Client: A tryptophan sits among leucines and arginines on the helical face of my target, the Antitoxin Xre/MbcA/ParS-like toxin-binding domain-containing protein from Dyella.

The target sequence is MSNSLLLRILALAERIEPDREAIWEWFFRTPISPYGRTAYELGQDGEGDAVIAFLERAIEASNTSHLDVIPAQAGIL

My starting antibody Fv is VH: QITLKESGPTLVKPTQTLTLTCTVSGFSLGLSMEHWIRQPPGKALEWLGVIYDPDYASYNAAFMSRLTITKDNSKNQVVLTMNNMDPVDTATYYCARLDVSYGGIDYWGQGTLVTVSS VL: DIQMTQSPSSLSASVGDRVTITCKASQDIYDDLAWYQQKPGKAPKLLIYDASSRFTGVPDRFSGSGYGTDFTFTISSLQPEDIATYFCQQGDDLPLTFGQGTKLEIK

Here is the predicted structure of the unmutated complex.
Amino acid sequence: MSNSLLLRILALAERIEPDREAIWEWFFRTPISPYGRTAYELGQDGEGDAVIAFLERAIEASNTSHLDVIPAQAGIL
Amino acid sequence: QITLKESGPTLVKPTQTLTLTCTVSGFSLGLSMEHWIRQPPGKALEWLGVIYDPDYASYNAAFMSRLTITKDNSKNQVVLTMNNMDPVDTATYYCARLDVSYGGIDYWGQGTLVTVSS
Amino acid sequence: DIQMTQSPSSLSASVGDRVTITCKASQDIYDDLAWYQQKPGKAPKLLIYDASSRFTGVPDRFSGSGYGTDFTFTISSLQPEDIATYFCQQGDDLPLTFGQGTKLEIK
């Protein structure tokens, strides 16, 4: 996984989740639905664009007020 | 005030194991990435590795067979261990911090001289 | 590994001169380039990140530009305290790699 991809993923995640320890836990240990794999695993396998797209959708969902969105603390991150 | 400080200076003999401790202050170690970088005399800087989390690190392939980096957030310490030292490993060793916000290594330790000779 | 080729290796200029240093990457690194200043016996200091962004507290005379493989670092008006070695570093892929440095001296 490239260093720039790692930094992009962390920067996007930080826009959703202010707790950096939670971001690290999510990145390494929380499988992303529907992939069943962590952001780390997807990035290592060359599927980092899938992680970016997941985070961008989550950010857009969090920016639309009054929609039922999954906040970062609810298991997206 | 953000600081990083490497232990040393250190003299080791060829084949011995180097252990360097980086002690940090002024920031939460659990929210940053710590790099080890060395500079042989008169040469370019050479990246050794980064530690993200106590369980996860990345290493330069040229060194990964003999290099270990560990992180203890409760002690504010990052430790480099390098086995089978050789005179070509003589260099100034730096620990350094990268924060996600900057895309660069924003703080460096003062560096520590490691000399490998008989 | 991504090779960083820096030019020139040394440079002598007068106070007030515009100084330009270049780095070339062996492959596309987008804008993932940083510039550092290192004085003798001291640790490097970050000046520029993401090719063109000035780090906190860095004077306006220091600037960077470029994208892809070709990058430029400029000191707009050289000051006596700018005597140092300057080098670039790519942050796109591991291992992180550094230019060999440009030793800057005042005439």

Consultant: The structures are modeled, so read every binding effect as a prediction, not a measurement. Numbering is sequential along each chain, and "the template" means the best design so far.

Client: Heavy-chain Leu98 grazes target Leu7, while heavy-chain Val100 rests on target Leu7 and Leu10. Does binding rise after L98F with V100P?

Consultant: No, predicted binding falls. No reliable pose emerges, and neither substitution can be blamed alone.

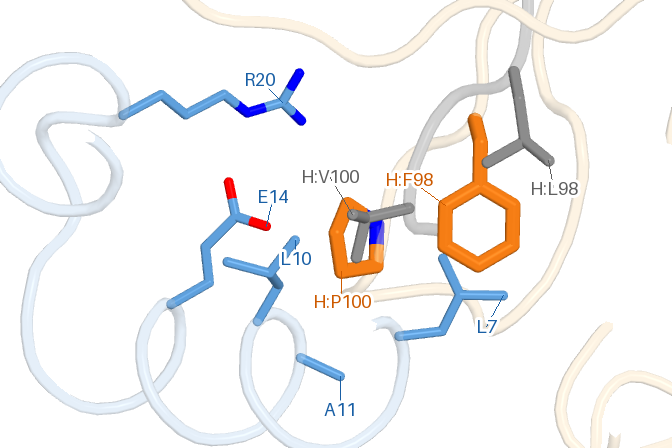
Heavy-chain L98F and V100P, with old side chains gray, new ones orange, and target residues including Leu7 and Leu10 blue. Each close-up shows one of several predicted models, with close polar atoms joined by dashes; only those that persist from model to model count as bonds in the text.

Client: Heavy-chain Asp53 and Asp55 form salt bridges with target Arg29. Does the D53L, D55Q variant retain, exceed or fall short of the template's binding?

Consultant: It is predicted to fall short. Its pose is uncertain, but neutralizing both acids probably leaves that arginine unpaired.

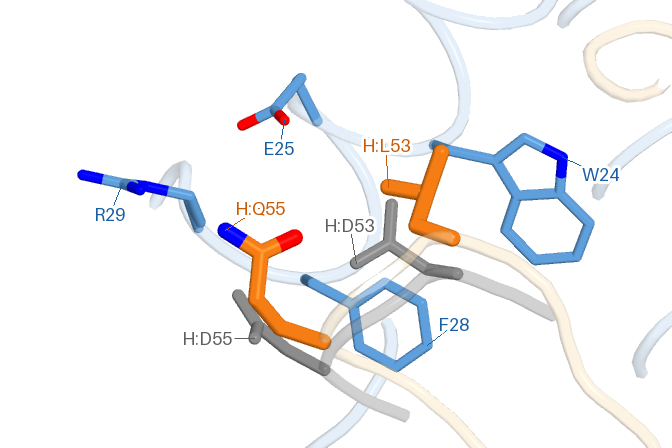
Heavy-chain D53L and D55Q with target Phe28 and Arg29.

Client: Heavy-chain Tyr52 contacts target Leu6, Trp24 and Phe28; heavy-chain Tyr56 contacts target Phe28 and Arg29. Does Y52F with Y56F retain less affinity?

Consultant: Yes, less is predicted, with no dependable pose. Both rings remain, suggesting that at least one hydroxyl matters.

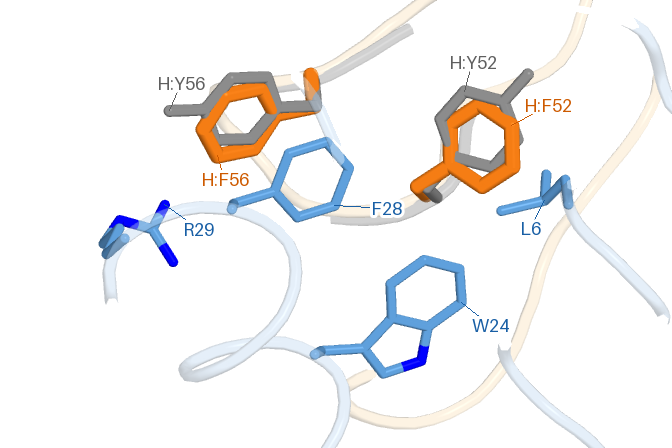
Heavy-chain Y52F and Y56F overlaid on the earlier pose, with target Trp24 and Phe28.

Client: Heavy-chain Asp99 forms a salt bridge with target Arg20. Does D99E undermine what the template does well?

Consultant: No, predicted binding improves, making this the template. The contacts don't explain why: the bridge disappears, the longer acid nears negatively charged target Glu14, and the light chain loses some contacts.

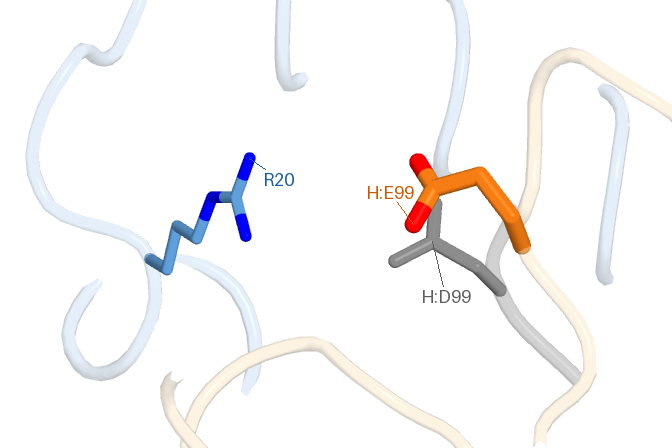
Heavy-chain D99E with target Arg20.

Client: Heavy-chain Tyr56 now lies against target Phe28 and Tyr40. Does binding rise after Y56M?

Consultant: No, modeled binding falls sharply. The pose is unresolved, but flexible methionine may suit those aromatics less than tyrosine does.

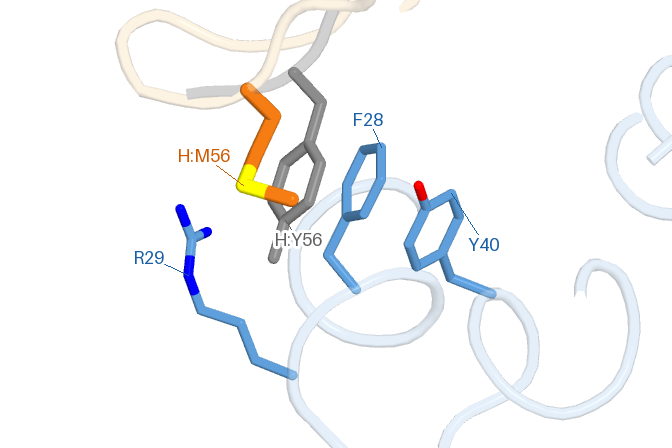
Heavy-chain Y56M with target Phe28, Arg29 and Tyr40.

Client: Besides its packing, heavy-chain Tyr52 now has a backbone hydrogen bond with target Trp24. Does Y52R match, exceed or trail the template?

Consultant: It trails far behind in predicted binding, without a trustworthy pose. A charge probably fits that hydrophobic patch poorly.

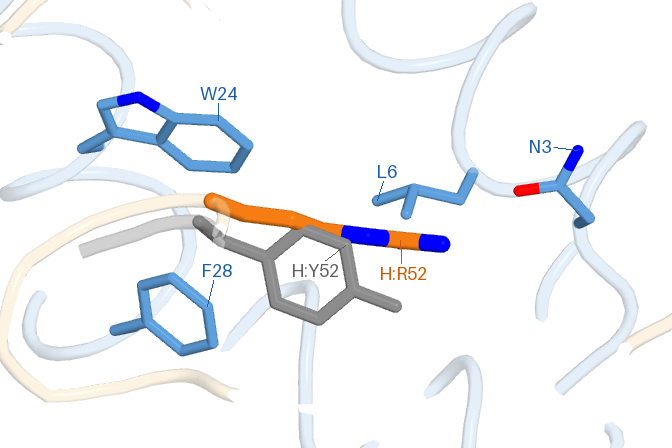
Heavy-chain Y52R overlaid on the earlier pose, with target Leu6, Trp24 and Phe28.

Client: Light-chain Asp32 only brushes target Ser4. Does D32Y retain less affinity?

Consultant: No, it is predicted to hold more, and becomes the template. The ring settles against that serine, probably covering surface the short acid leaves open.

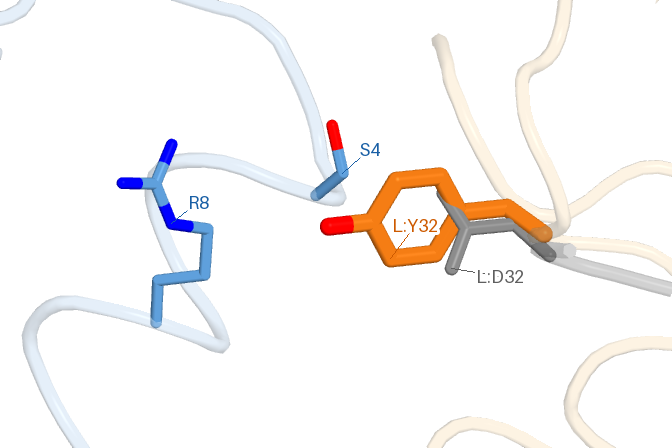
Light-chain D32Y with target Ser4 and Arg8.

Client: Heavy-chain Leu31 touches target Leu10, Glu14, Arg20, Ile23 and Trp24; heavy-chain Tyr56 touches target Phe28. Does L31E with Y56V undermine the template?

Consultant: Yes, computed binding weakens. The glutamate makes a backbone hydrogen bond with target Arg20, and the valine meets target Trp24. Lost packing at either position could be responsible.

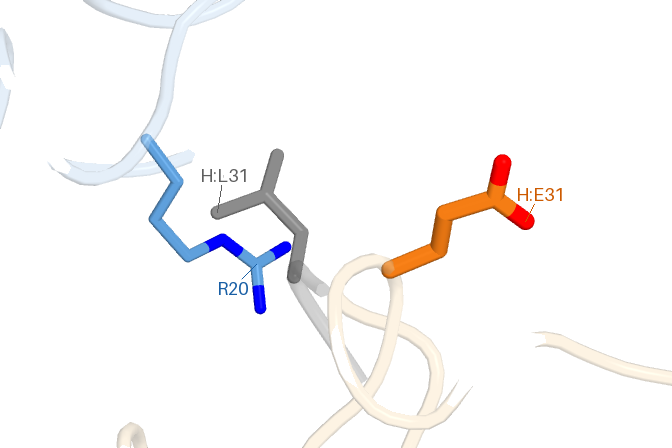
Heavy-chain L31E with target Arg20, the old binder overlaid on the new pose.

Client: Heavy-chain Tyr52 still sits against target Leu6, Trp24 and Phe28. Does binding rise after Y52I?

Consultant: No, predicted binding drops steeply, and no pose is convincing. Hydrophobicity alone seems insufficient here.

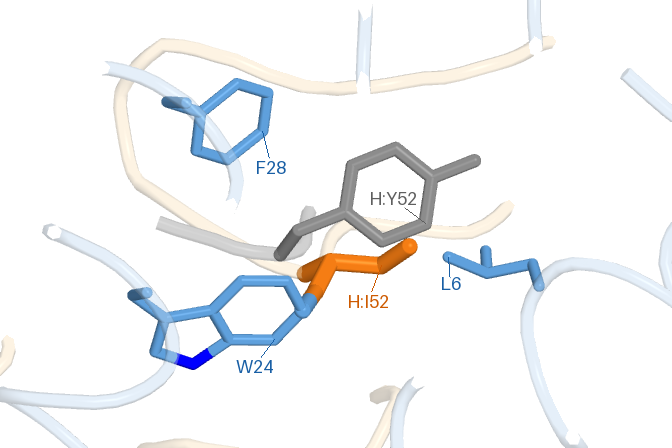
Heavy-chain Y52I with target Leu6, Trp24 and Phe28.

Client: Heavy-chain Tyr56 contacts target Phe28, and heavy-chain Glu99 now pairs with target Arg20 while near target Glu14. Does Y56W with E99S retain, exceed or fall short of the template's binding?

Consultant: It is expected to fall far short. With the pose uncertain, the larger ring and the missing charge are both suspects.

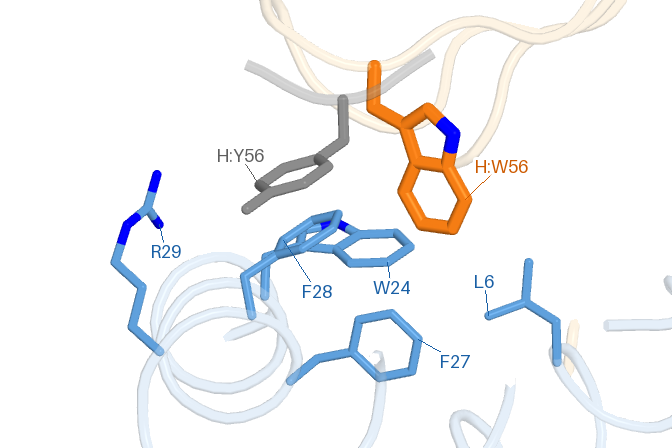
Heavy-chain Y56W with target Trp24, Phe28 and Arg29.

Client: Heavy-chain Leu31 lies in the patch around target Ile23, and heavy-chain Tyr56 on target Phe28. Does L31W with Y56Q retain less affinity?

Consultant: Yes, less in the prediction. The new tryptophan trades packing for a backbone hydrogen bond with target Arg20, and the glutamine still reaches target Phe28. Heavy-chain Asp55 loses its salt bridge, which may contribute.

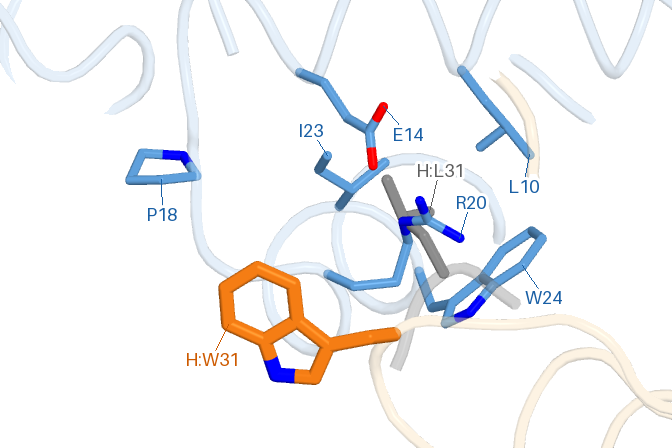
Heavy-chain L31W with target Arg20, Ile23 and Trp24.

Client: Heavy-chain Leu31 occupies that same patch, and heavy-chain Gly103 skims target Leu7. Does L31A with G103E undermine the template?

Consultant: No, it builds on the predicted binding, and both substitutions carry forward. The alanine touches target Arg20 and Glu21, while the glutamate finds no lasting partner. Heavy-chain Ser28 gains a hydrogen bond to target Glu21, and heavy-chain Glu99 no longer crowds target Glu14, so resettling may explain the gain.

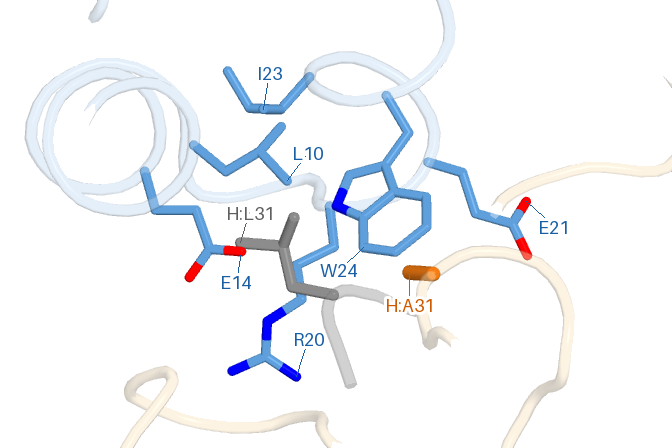
Heavy-chain L31A with target Arg20, Glu21 and Trp24.

Client: Heavy-chain Val100 now rests on target Arg20, and heavy-chain Glu103 is unpartnered. Does binding rise after V100I with E103G?

Consultant: Yes, predicted binding rises, giving a new template. The isoleucine reaches target Leu7, Leu10, Arg20 and Trp24, and heavy-chain Ser101 hydrogen-bonds to that arginine. Fuller packing is a plausible cause, though restoring glycine may also help.

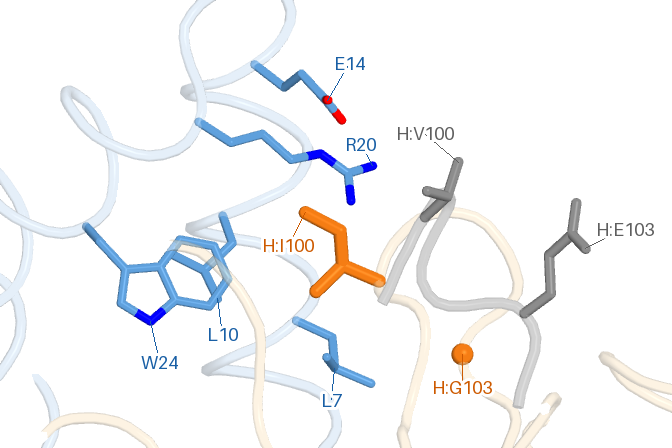
Heavy-chain V100I and E103G with target Leu7, Leu10 and Arg20, the old binder overlaid on the new pose.

Client: Light-chain Tyr32 and Leu94 lean on target Ser4 and Asn3, respectively. Does Y32L with L94N match, exceed or trail the template?

Consultant: It trails badly in modeled binding. The new leucine still meets target Ser4 and the new asparagine hydrogen-bonds to target Asn3, but some heavy-chain packing on target Leu7 and Trp24 disappears, perhaps because the binder shifts.

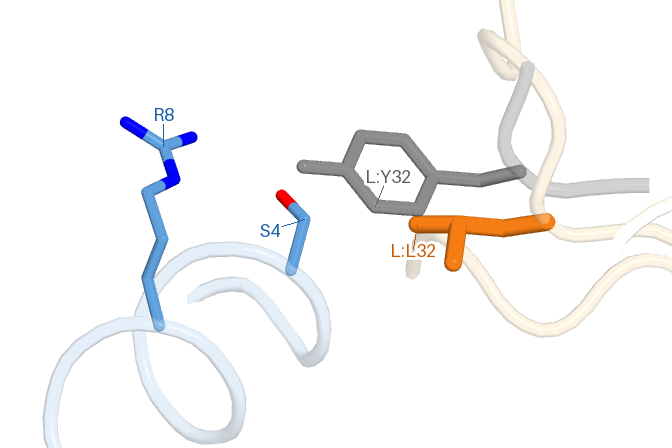
Light-chain Y32L with target Ser4 and Arg8.

Client: Heavy-chain Ala31 touches target Arg20, Glu21 and Trp24, heavy-chain Asp55 pairs with target Arg29, and light-chain Gly91 has a backbone hydrogen bond with target Asn3. Does the A31P, D55E, G91I variant retain less affinity?

Consultant: No, it is predicted to hold more, and becomes the template. The proline and isoleucine keep the old contacts, while the glutamate loses the salt bridge. Contacts don't explain the gain, although proline might stiffen its loop.

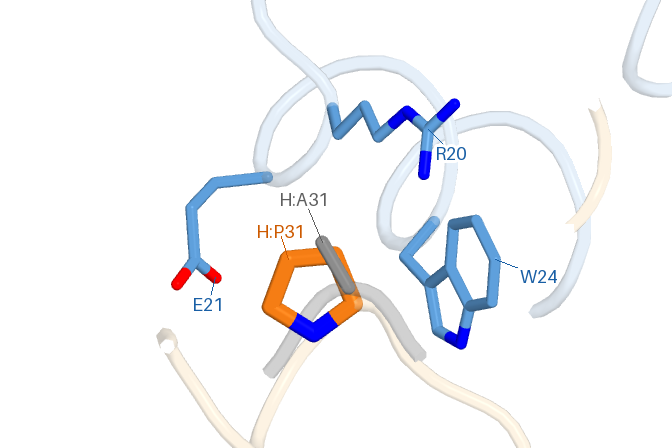
Heavy-chain A31P with target Arg20, Glu21 and Trp24.

Client: Heavy-chain Leu98 presses on target Leu7, and light-chain Asp92 hydrogen-bonds with target Asn3 and Ser4. Does L98K with D92K undermine the template?

Consultant: Yes, predicted binding suffers greatly. The heavy-chain lysine still touches target Leu7, but the light-chain lysine keeps only the bonds between backbones. Charge beside a leucine or lost bonds to the serine could be the cost.

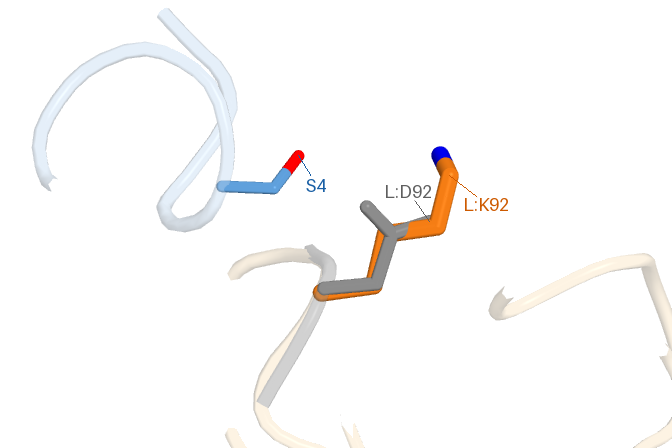
Light-chain D92K with target Ser4.

Client: Heavy-chain Ser32 hardly reaches target Trp24, and light-chain Tyr32 covers target Ser4. Does binding rise after heavy-chain S32Y with light-chain Y32K?

Consultant: No, computed binding falls sharply. The new tyrosine only grazes target Arg20 and Trp24, and the lysine still touches target Ser4. Hydrogen bonds from heavy-chain Ser28 and Tyr52 vanish, possibly contributing.

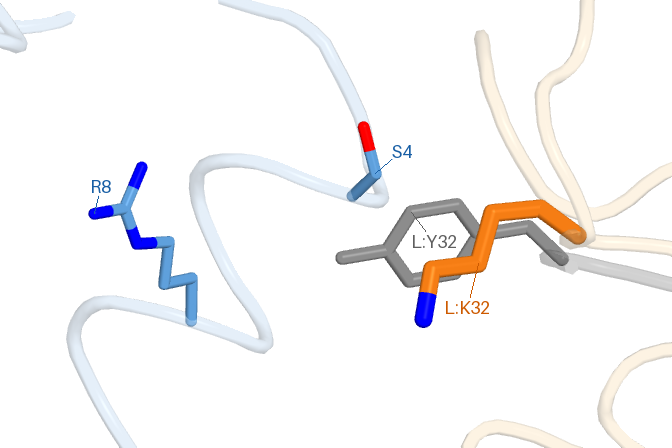
Light-chain Y32K with target Ser4 and Arg8.

Client: Heavy-chain Asp53 touches target Phe28 and pairs with target Arg29. Does D53E retain, exceed or fall short of the template's binding?

Consultant: It is predicted to fall far short. The glutamate keeps both contacts and adds target Trp24, but heavy-chain Ser28 and Tyr52 again lose their hydrogen bonds. The extra length probably displaces nearby loops.

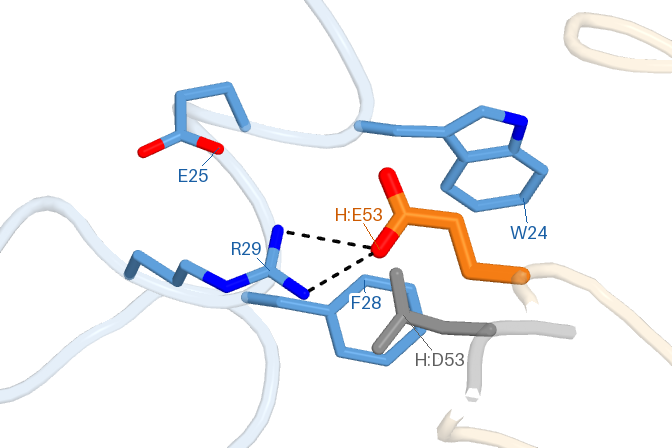
Heavy-chain D53E with target Trp24, Phe28 and Arg29.

Client: Which variant is best overall?

Consultant: The one carrying heavy-chain L31P, D55E, D99E and V100I with light-chain D32Y and G91I. Its predicted binding far exceeds the starting design's, and its interface is modeled with confidence.

Its sequence is VH: QITLKESGPTLVKPTQTLTLTCTVSGFSLGPSMEHWIRQPPGKALEWLGVIYDPEYASYNAAFMSRLTITKDNSKNQVVLTMNNMDPVDTATYYCARLEISYGGIDYWGQGTLVTVSS VL: DIQMTQSPSSLSASVGDRVTITCKASQDIYDYLAWYQQKPGKAPKLLIYDASSRFTGVPDRFSGSGYGTDFTFTISSLQPEDIATYFCQQIDDLPLTFGQGTKLEIK

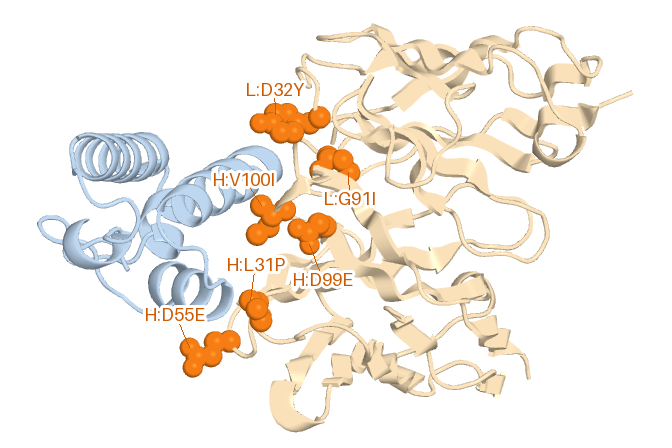
The final complex, with the target pale blue, the binder pale orange and side chains that differ from the start as orange spheres.

Client: What does this target want from a binder?

Consultant: The predictions favor heavy-chain Tyr52 and Tyr56 against the aromatic patch around target Trp24 and Phe28, with short, acidic heavy-chain Asp53 facing target Arg29. Around target Arg20, they favor heavy-chain Glu99 for charge, Ser101 for hydrogen bonding, Ile100 for packing and a compact residue at 31. Hydrophobic heavy-chain Met33 and Leu98 cover target Leu7. Near target Asn3 and Ser4, they favor aromatic Tyr32, hydrogen-bonding Asp92 and nonpolar Leu94 on the light chain.

They disfavor replacing either of those heavy-chain tyrosines or lengthening heavy-chain Asp53. Lysines at heavy-chain 98 or light-chain 32 and 92 also look unfavorable, although that advice, like the preferences at heavy-chain 31 and 100 and light-chain 94, rests on combined substitutions.